# Side-chain changes in a minibinder against a putative LRR receptor-like kinase

The target is a putative LRR receptor-like serine/threonine-protein kinase from Pentapetalae, possibly a single domain of it.

Target sequence: MDLSILSQEKFSCNHYKLRFAILVAVIALESVKKSLENPPHDWNGDPCFPSQYSWTGVTCSEGPRIRVVSLNLSNMGLSGSLSPSVANLTALTNIWLGNNSLSGSIPDLSSLKRLEILHLEDNQFSGEIPSSLGSIDSLQEL

Starting binder sequence: LKEFEEILNENIDDSTAKKIIEDFFNRVTDKLKSSGGKLSLDEVVEDVGEAIEDEYDVDSLSEEAKEYVNEAVKKLIRFLEENQ

Structure prediction before any mutation:
Amino acid sequence: MDLSILSQEKFSCNHYKLRFAILVAVIALESVKKSLENPPHDWNGDPCFPSQYSWTGVTCSEGPRIRVVSLNLSNMGLSGSLSPSVANLTALTNIWLGNNSLSGSIPDLSSLKRLEILHLEDNQFSGEIPSSLGSIDSLQEL
Amino acid sequence: LKEFEEILNENIDDSTAKKIIEDFFNRVTDKLKSSGGKLSLDEVVEDVGEAIEDEYDVDSLSEEAKEYVNEAVKKLIRFLEENQ
């Protein structure tokens, strides 16, 4: 008996699901992974499929139009920088990156027109918060 | 340009997969041009991608062909991002 309790989807044949509409977001998440020095260990493969095994911290919407809607990597000991490509995840409503050791500048996030929550506290970011964040009408917590 | 031709000329023997890649690229570039800068690349990819998912029977492709199409389309999107 064992414990191949590892997920079957992670050890079964890799079955591709072709979802062209989300590929800009997939590319953006791959760039975010590359900007982190120590990304979560399960950031491999498809970030949203199968839905119960999405990447740690990544929440994808349901239904036929799957979008990345939330990124929660707070308090995970992360280092490295935050890729500007995070601004290509245009369906994001929530970004929680607090309590890490992220460095570099905060990228321009004004394209994230659905963003409601942006938490960046307790990191090592340099420079000022971009003034363009004021153009995000949906932003409720910063 | 040259990377696109290399993608279409690789050794995959699935003419539908190559047609999907070519149709995707042509429709995205045409829609970006006709929008005059009003649509971002991600909006155009979303719209064209949904149309292609509806018009082609993508689930009937072999797993090798699906992997080829997925990687080819990602390369084309990255190329378009770098040349906007």

All structures and changes in binding described here are computational predictions, not experimental observations.

## 1. I20T, E67N and N70E

With I20T, E67N and N70E, the binder is predicted to bind the target more readily. T20 still rests against target F20, while N67 gives up contact with target Y16. The longer E70 keeps target L18 and also reaches L23, and binder F24 joins in against target F20. The added packing may explain the gain, though no single change can be credited. This becomes the working design.

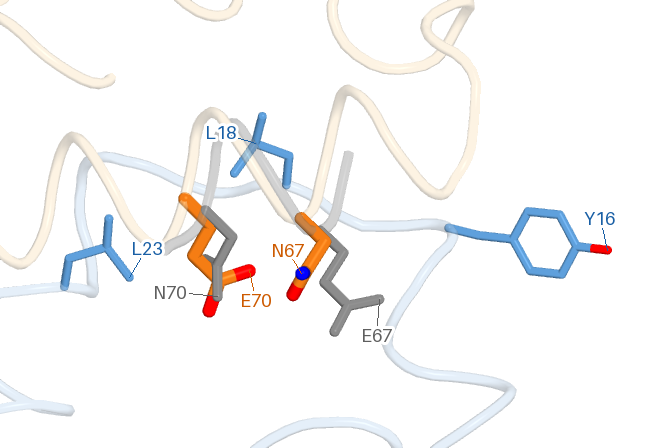
N70E and E67N, with old side chains in gray, new ones in orange, and target Y16, L18 and L23 in blue. Throughout, dashed lines are the polar contacts of just the one model drawn; a bond that most other predictions lack is treated as absent in the text.

## 2. E70L, K74R and E81Q

According to the model, E70L, K74R and E81Q likely diminish binding greatly. Beforehand, E70 lies against target L18 and L23, K74 forms a salt bridge with target E30, and E81 only grazes the surface. The altered binder cannot be placed reliably, so no new contacts explain the loss. The changes are dropped.

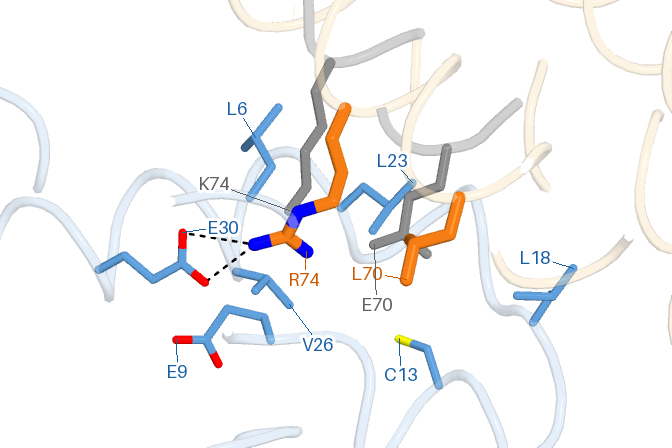
K74R and E70L, with target residues including L18, L23, V26 and E30.

## 3. I12L

I12L probably impairs binding, as modelled. Neither isoleucine nor leucine at this loop position makes lasting contact with the target. Binder V58 loses its packing against target L18, but the contacts do not show why. I12 is retained.

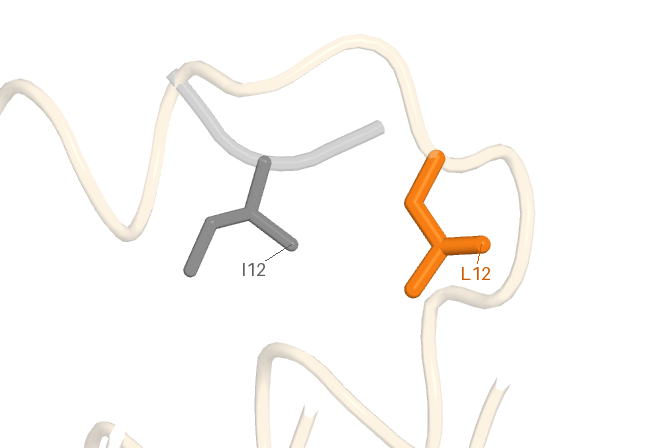
I12L, with the old binder laid onto the new pose and no target residue near enough to draw.

## 4. E63V and I77V

With E63V and I77V, predicted binding goes down. Position 63 loses only a faint touch on target H15. Further along helix 4, I77 spans target L23, V24 and I27, whereas the shorter valine misses L23, as binder E70 now does too. Poorer coverage of this hydrophobic patch is a plausible cause, although the changes are not separated. Neither is kept.

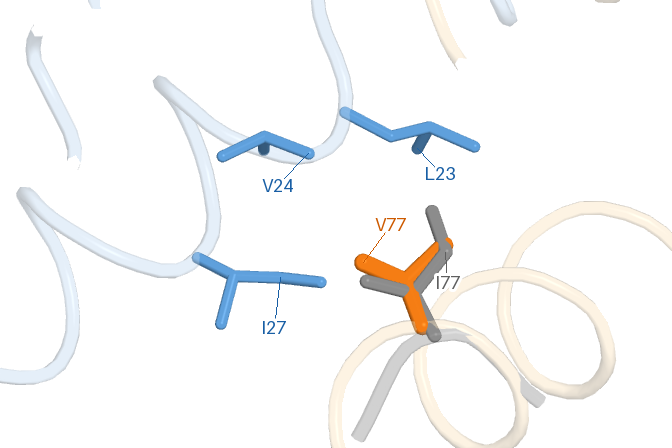
I77V beside target L23, V24 and I27.

## 5. K66W

Carrying K66W, the binder is predicted to interact far more weakly than the working design does. The lysine in helix 4 lies along target Y16 and L18; tryptophan instead meets K17, L18 and F20. Binder V69 loses target L18, and binder E70 comes near the like charge of target D46. The bulky ring appears to disturb the fit against this target loop. K66 stays.

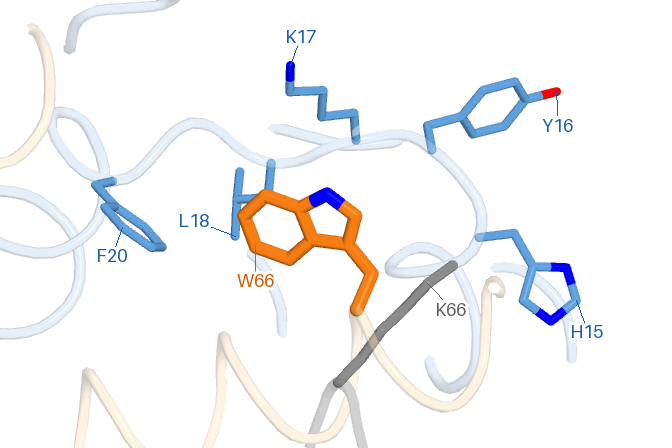
K66W with target H15, Y16, K17, L18 and F20.

## 6. E46L, E63Y and E70D

Given E46L, E63Y and E70D, the binder is expected to bind much less readily. Leucine cannot preserve the salt bridge from binder E46 to target R67, and aspartate has less reach than E70 toward target L18 and L23. Either could matter, but the model finds no dependable arrangement of the complex in which to check. The working design is unchanged.

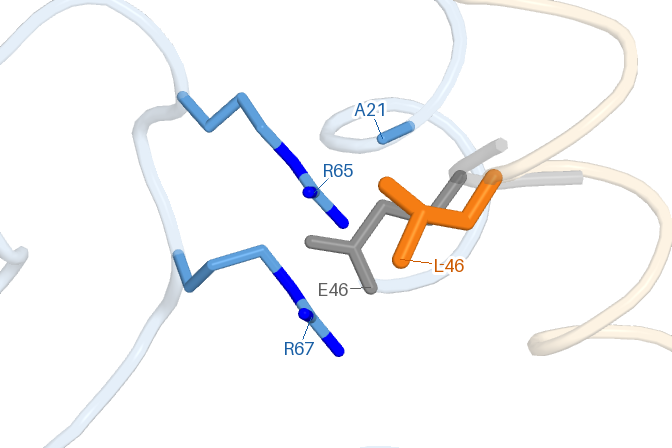
E46L with target A21, R65 and R67.

## 7. E46Q, V73L and K74R

The model indicates that E46Q, V73L and K74R likely diminish binding. Q46 touches more of the target but trades the salt bridge with target R67 for a hydrogen bond. L73 keeps target F20 and L23, while R74 keeps its bridge to target E30 but leaves L23. Binder E70 also loses L23, and binder R78 loses its bridge to E30. Lost charge pairing and lost packing may both contribute, and all three changes are set aside.

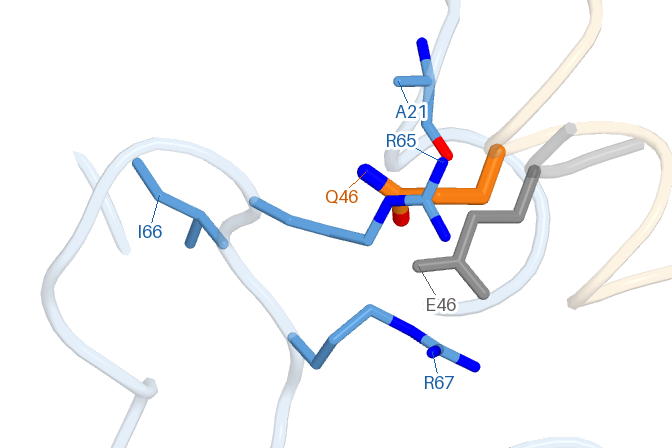
E46Q near target A21, R65, I66 and R67.

## 8. K66M, E70I and E81S

K66M, E70I and E81S probably impair binding, by the model's estimate. M66 retains target Y16 but not L18, I70 exchanges target L18 for R19, and S81 remains peripheral. In helix 3, binder D47 loses a salt bridge to target R65, and binder E53 a hydrogen bond to the backbone of target A21. Uncovering L18 may be part of the cost. None of the changes is carried forward.

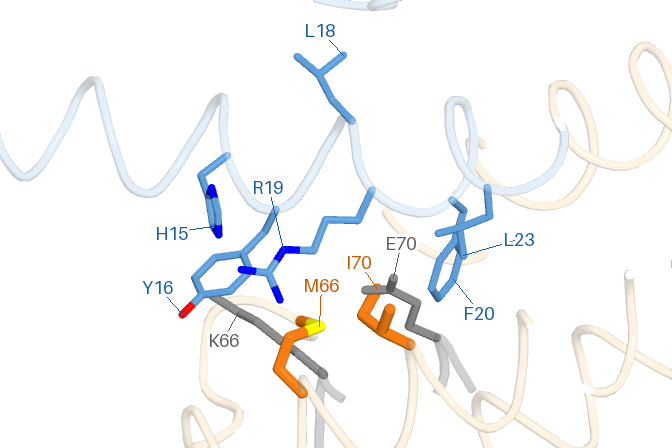
E70I and K66M, with target residues including Y16, L18, R19 and L23.

## 9. E50D and E70R

With E50D and E70R, computed binding goes up. In helix 3, D50 pairs with both target R65 and R67, where E50 pairs only with R65, although binder D42 and D47 lose their bridges to these arginines. R70 keeps target L18 and L23, adds Y16, and forms a salt bridge with target D46. Arginine seems suited here because its long stem can pack while its positive tip reaches an acid. Both changes enter the working design, their separate contributions unknown.

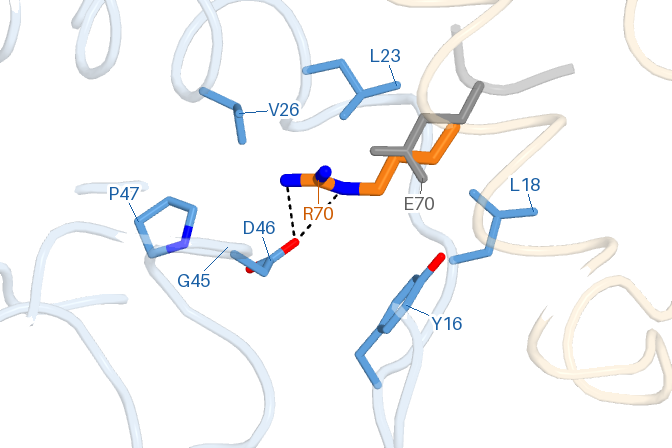
E70R among target residues including Y16, L18, L23 and D46.

## 10. D42Q and E63F

Carrying D42Q and E63F, the binder forms a stronger predicted interaction than the working design. Q42 keeps target V24 and adds N88. Where E63 merely brushes the target loop, F63 packs against its C13 and Y16, and binder R70 gains a hydrogen bond to Y16. An aromatic ring plausibly suits these neighbours better than a carboxylate, though Q42 may share the credit. Both are kept.

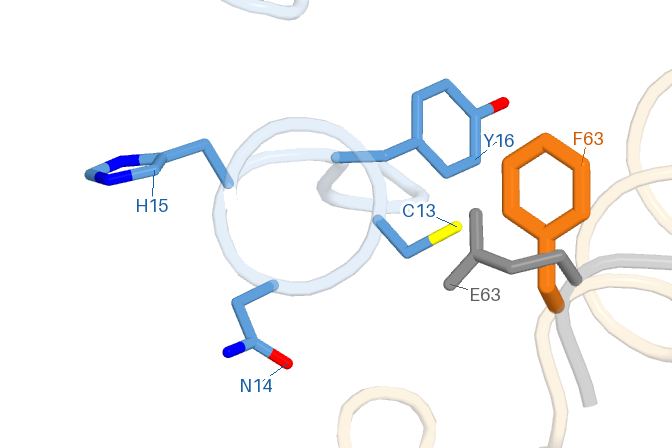
E63F beside target C13, N14, H15 and Y16.

## 11. N67M

With N67M, the binder is predicted to bind more readily. The asparagine in helix 4 hardly reaches target Y16, whereas methionine settles against both Y16 and L3. Binder R70 adds packing against target D46, although binder V58 loses target L18. This lone change suggests that a flexible, nonpolar side chain usefully extends the packing around Y16. M67 joins the working design.

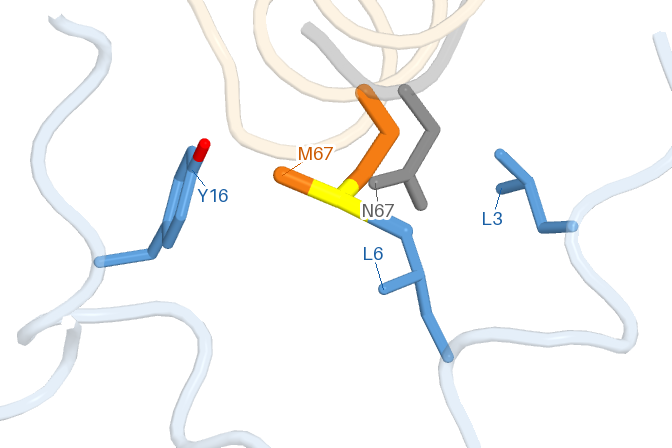
N67M with target L3, L6 and Y16.

## 12. Q42W and I77L

From what the model says, Q42W and I77L likely diminish binding. W42 adds packing and a hydrogen bond with target N88, but L77 keeps only target I27, losing L23 and V24. Binder T20 and K66 also lose target F20 and L18, respectively. As with valine in design 4, the result hints that isoleucine's shape matters at 77, though neither design isolates it. Both changes are discarded.

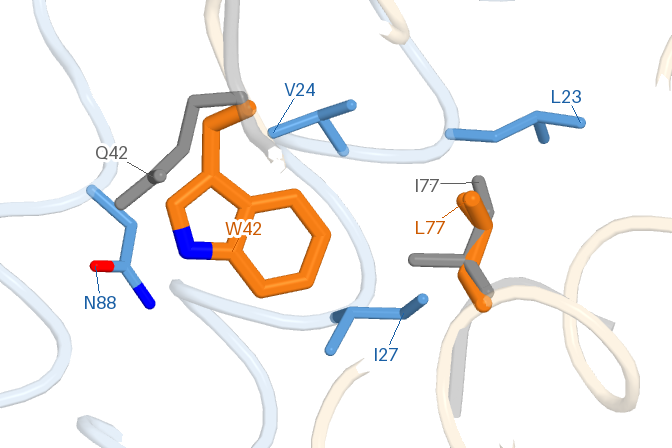
Q42W and I77L with target L23, V24, I27 and N88.

## 13. Q42D and F63Y

Q42D and F63Y probably impair binding severely, as computed. The local contacts do not explain this: D42 still meets target V24, and Y63 still meets target C13 and Y16. Elsewhere, binder D50 loses its packing with target R65 and its bridge to R67, and binder E53 its hydrogen bond to target A21. Helix 3 may therefore sit less well. Q42 and F63 remain.

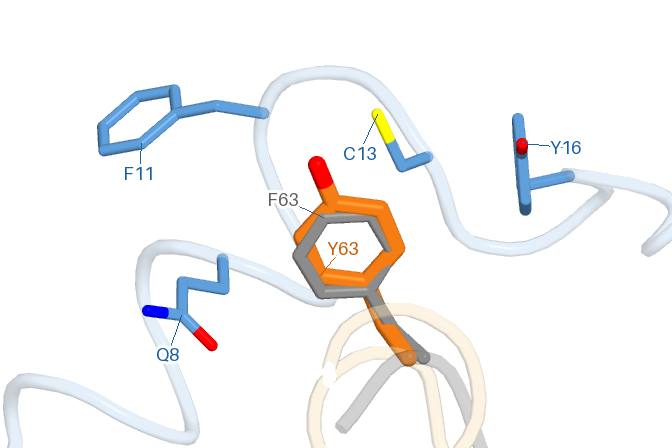
F63Y with target Q8, F11, C13 and Y16.

## 14. E46S and R70Q

With E46S and R70Q, predicted binding falls sharply. The short S46 scarcely reaches target R67, and the salt bridge there disappears. Q70 still hydrogen-bonds to target Y16 and lies against L18 and L23, but loses the bridge to target D46. Removing two charge pairs at once is the likely cause, and neither change is adopted.

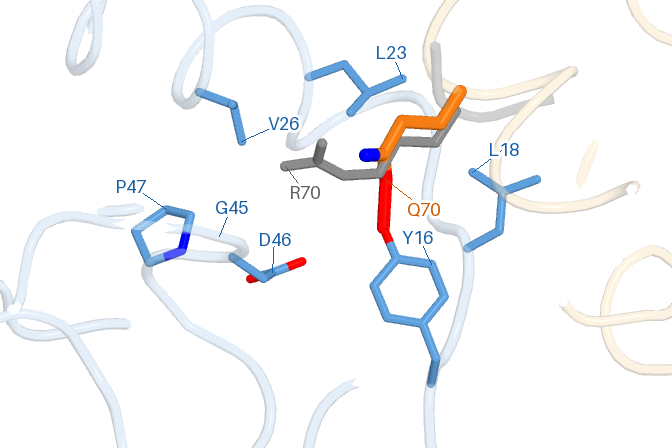
R70Q among target residues including Y16, L18, L23 and D46.

## 15. T20I, E46D and F63P

Carrying T20I, E46D and F63P, the binder forms a weaker modelled interaction than the working design. I20 still touches target F20. D46 bridges target R65 and R67, but binder D50 loses its own bridge to R67, so the acids may simply be trading partners. P63 keeps target C13 and loses Y16. That missing aromatic contact could contribute, but the effects cannot be separated. The working design stands.

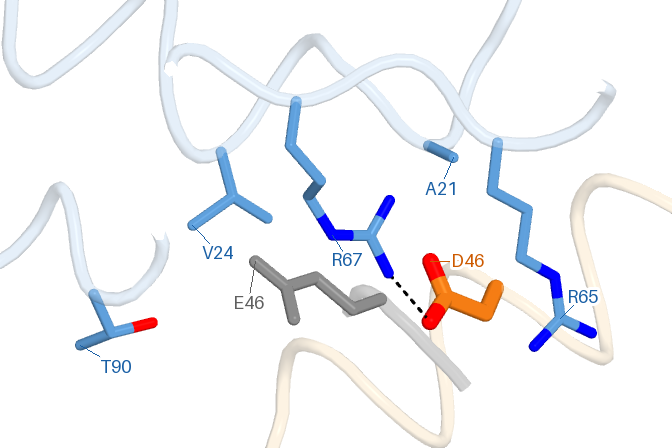
E46D with target residues including A21, R65 and R67.

## 16. E46R and R78I

Given E46R and R78I, the binder is expected to bind less readily. R46 touches only target A21 and puts a positive charge where glutamate paired with target R67. I78 keeps target I27 but cannot bridge to E30. Each change removes a salt bridge, which plausibly accounts for the decline. Neither is kept.

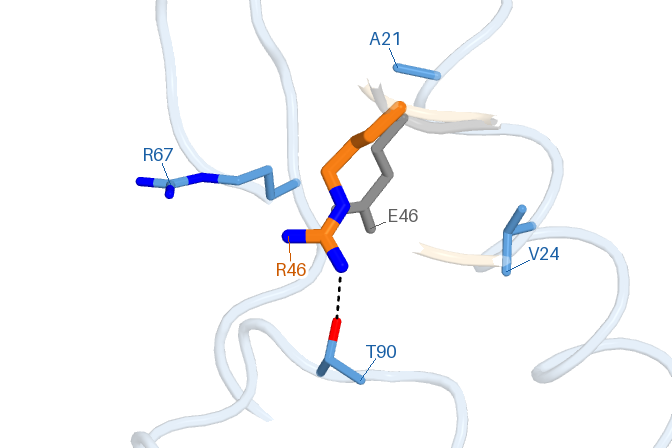
E46R with target A21, V24, R67 and T90.

## What the predictions favor

Design 11 is the best overall, with a confidently modelled interface and far better predicted binding than the start. It differs from the starting binder by I20T, D42Q, E50D, E63F, E67M and N70R.

Final binder sequence: LKEFEEILNENIDDSTAKKTIEDFFNRVTDKLKSSGGKLSLQEVVEDVGDAIEDEYDVDSLSFEAKMYVREAVKKLIRFLEENQ

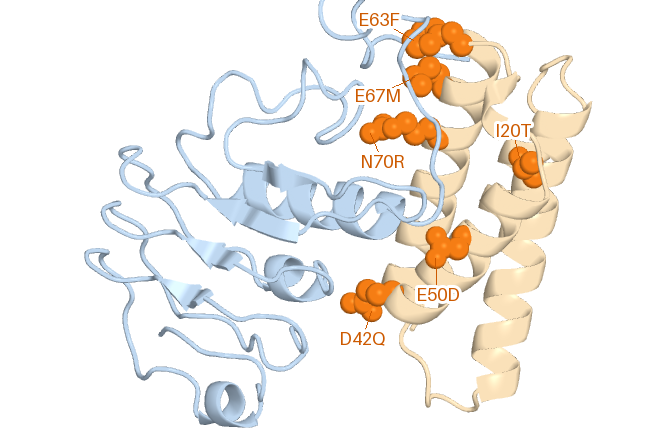
The whole final complex, with the target in pale blue, the binder in pale orange and side chains that differ from the start as orange spheres.

The predictions favor a hydrophobic centre, carried largely by helix 4. Binder V69, V73 and I77 cover target L18, F20, L23, V24 and I27, supported by binder T20, F24, V45 and I52. Around target Y16, they favor phenylalanine at binder position 63, a slender lysine at 66 and methionine at 67. Of the adopted changes, only the methionine shows its benefit in isolation.

Complementary charges surround this centre. Acids at binder positions 46 and 50 meet target R65 and R67, binder R70 reaches target D46, and binder K74 and R78 pair with target E30. Binder E53 hydrogen-bonds to the target backbone at F20 and A21.

The clearest things to avoid are tryptophan at binder position 66 and, for unclear reasons, leucine at 12. Designs with several changes also argue against removing the charge at 46 or 78, replacing R70 or F63, and substituting valine or leucine for I77. Added contacts alone do not assure better predicted binding: the model favors extending the packing while keeping the hydrophobic centre covered and the surrounding charges paired.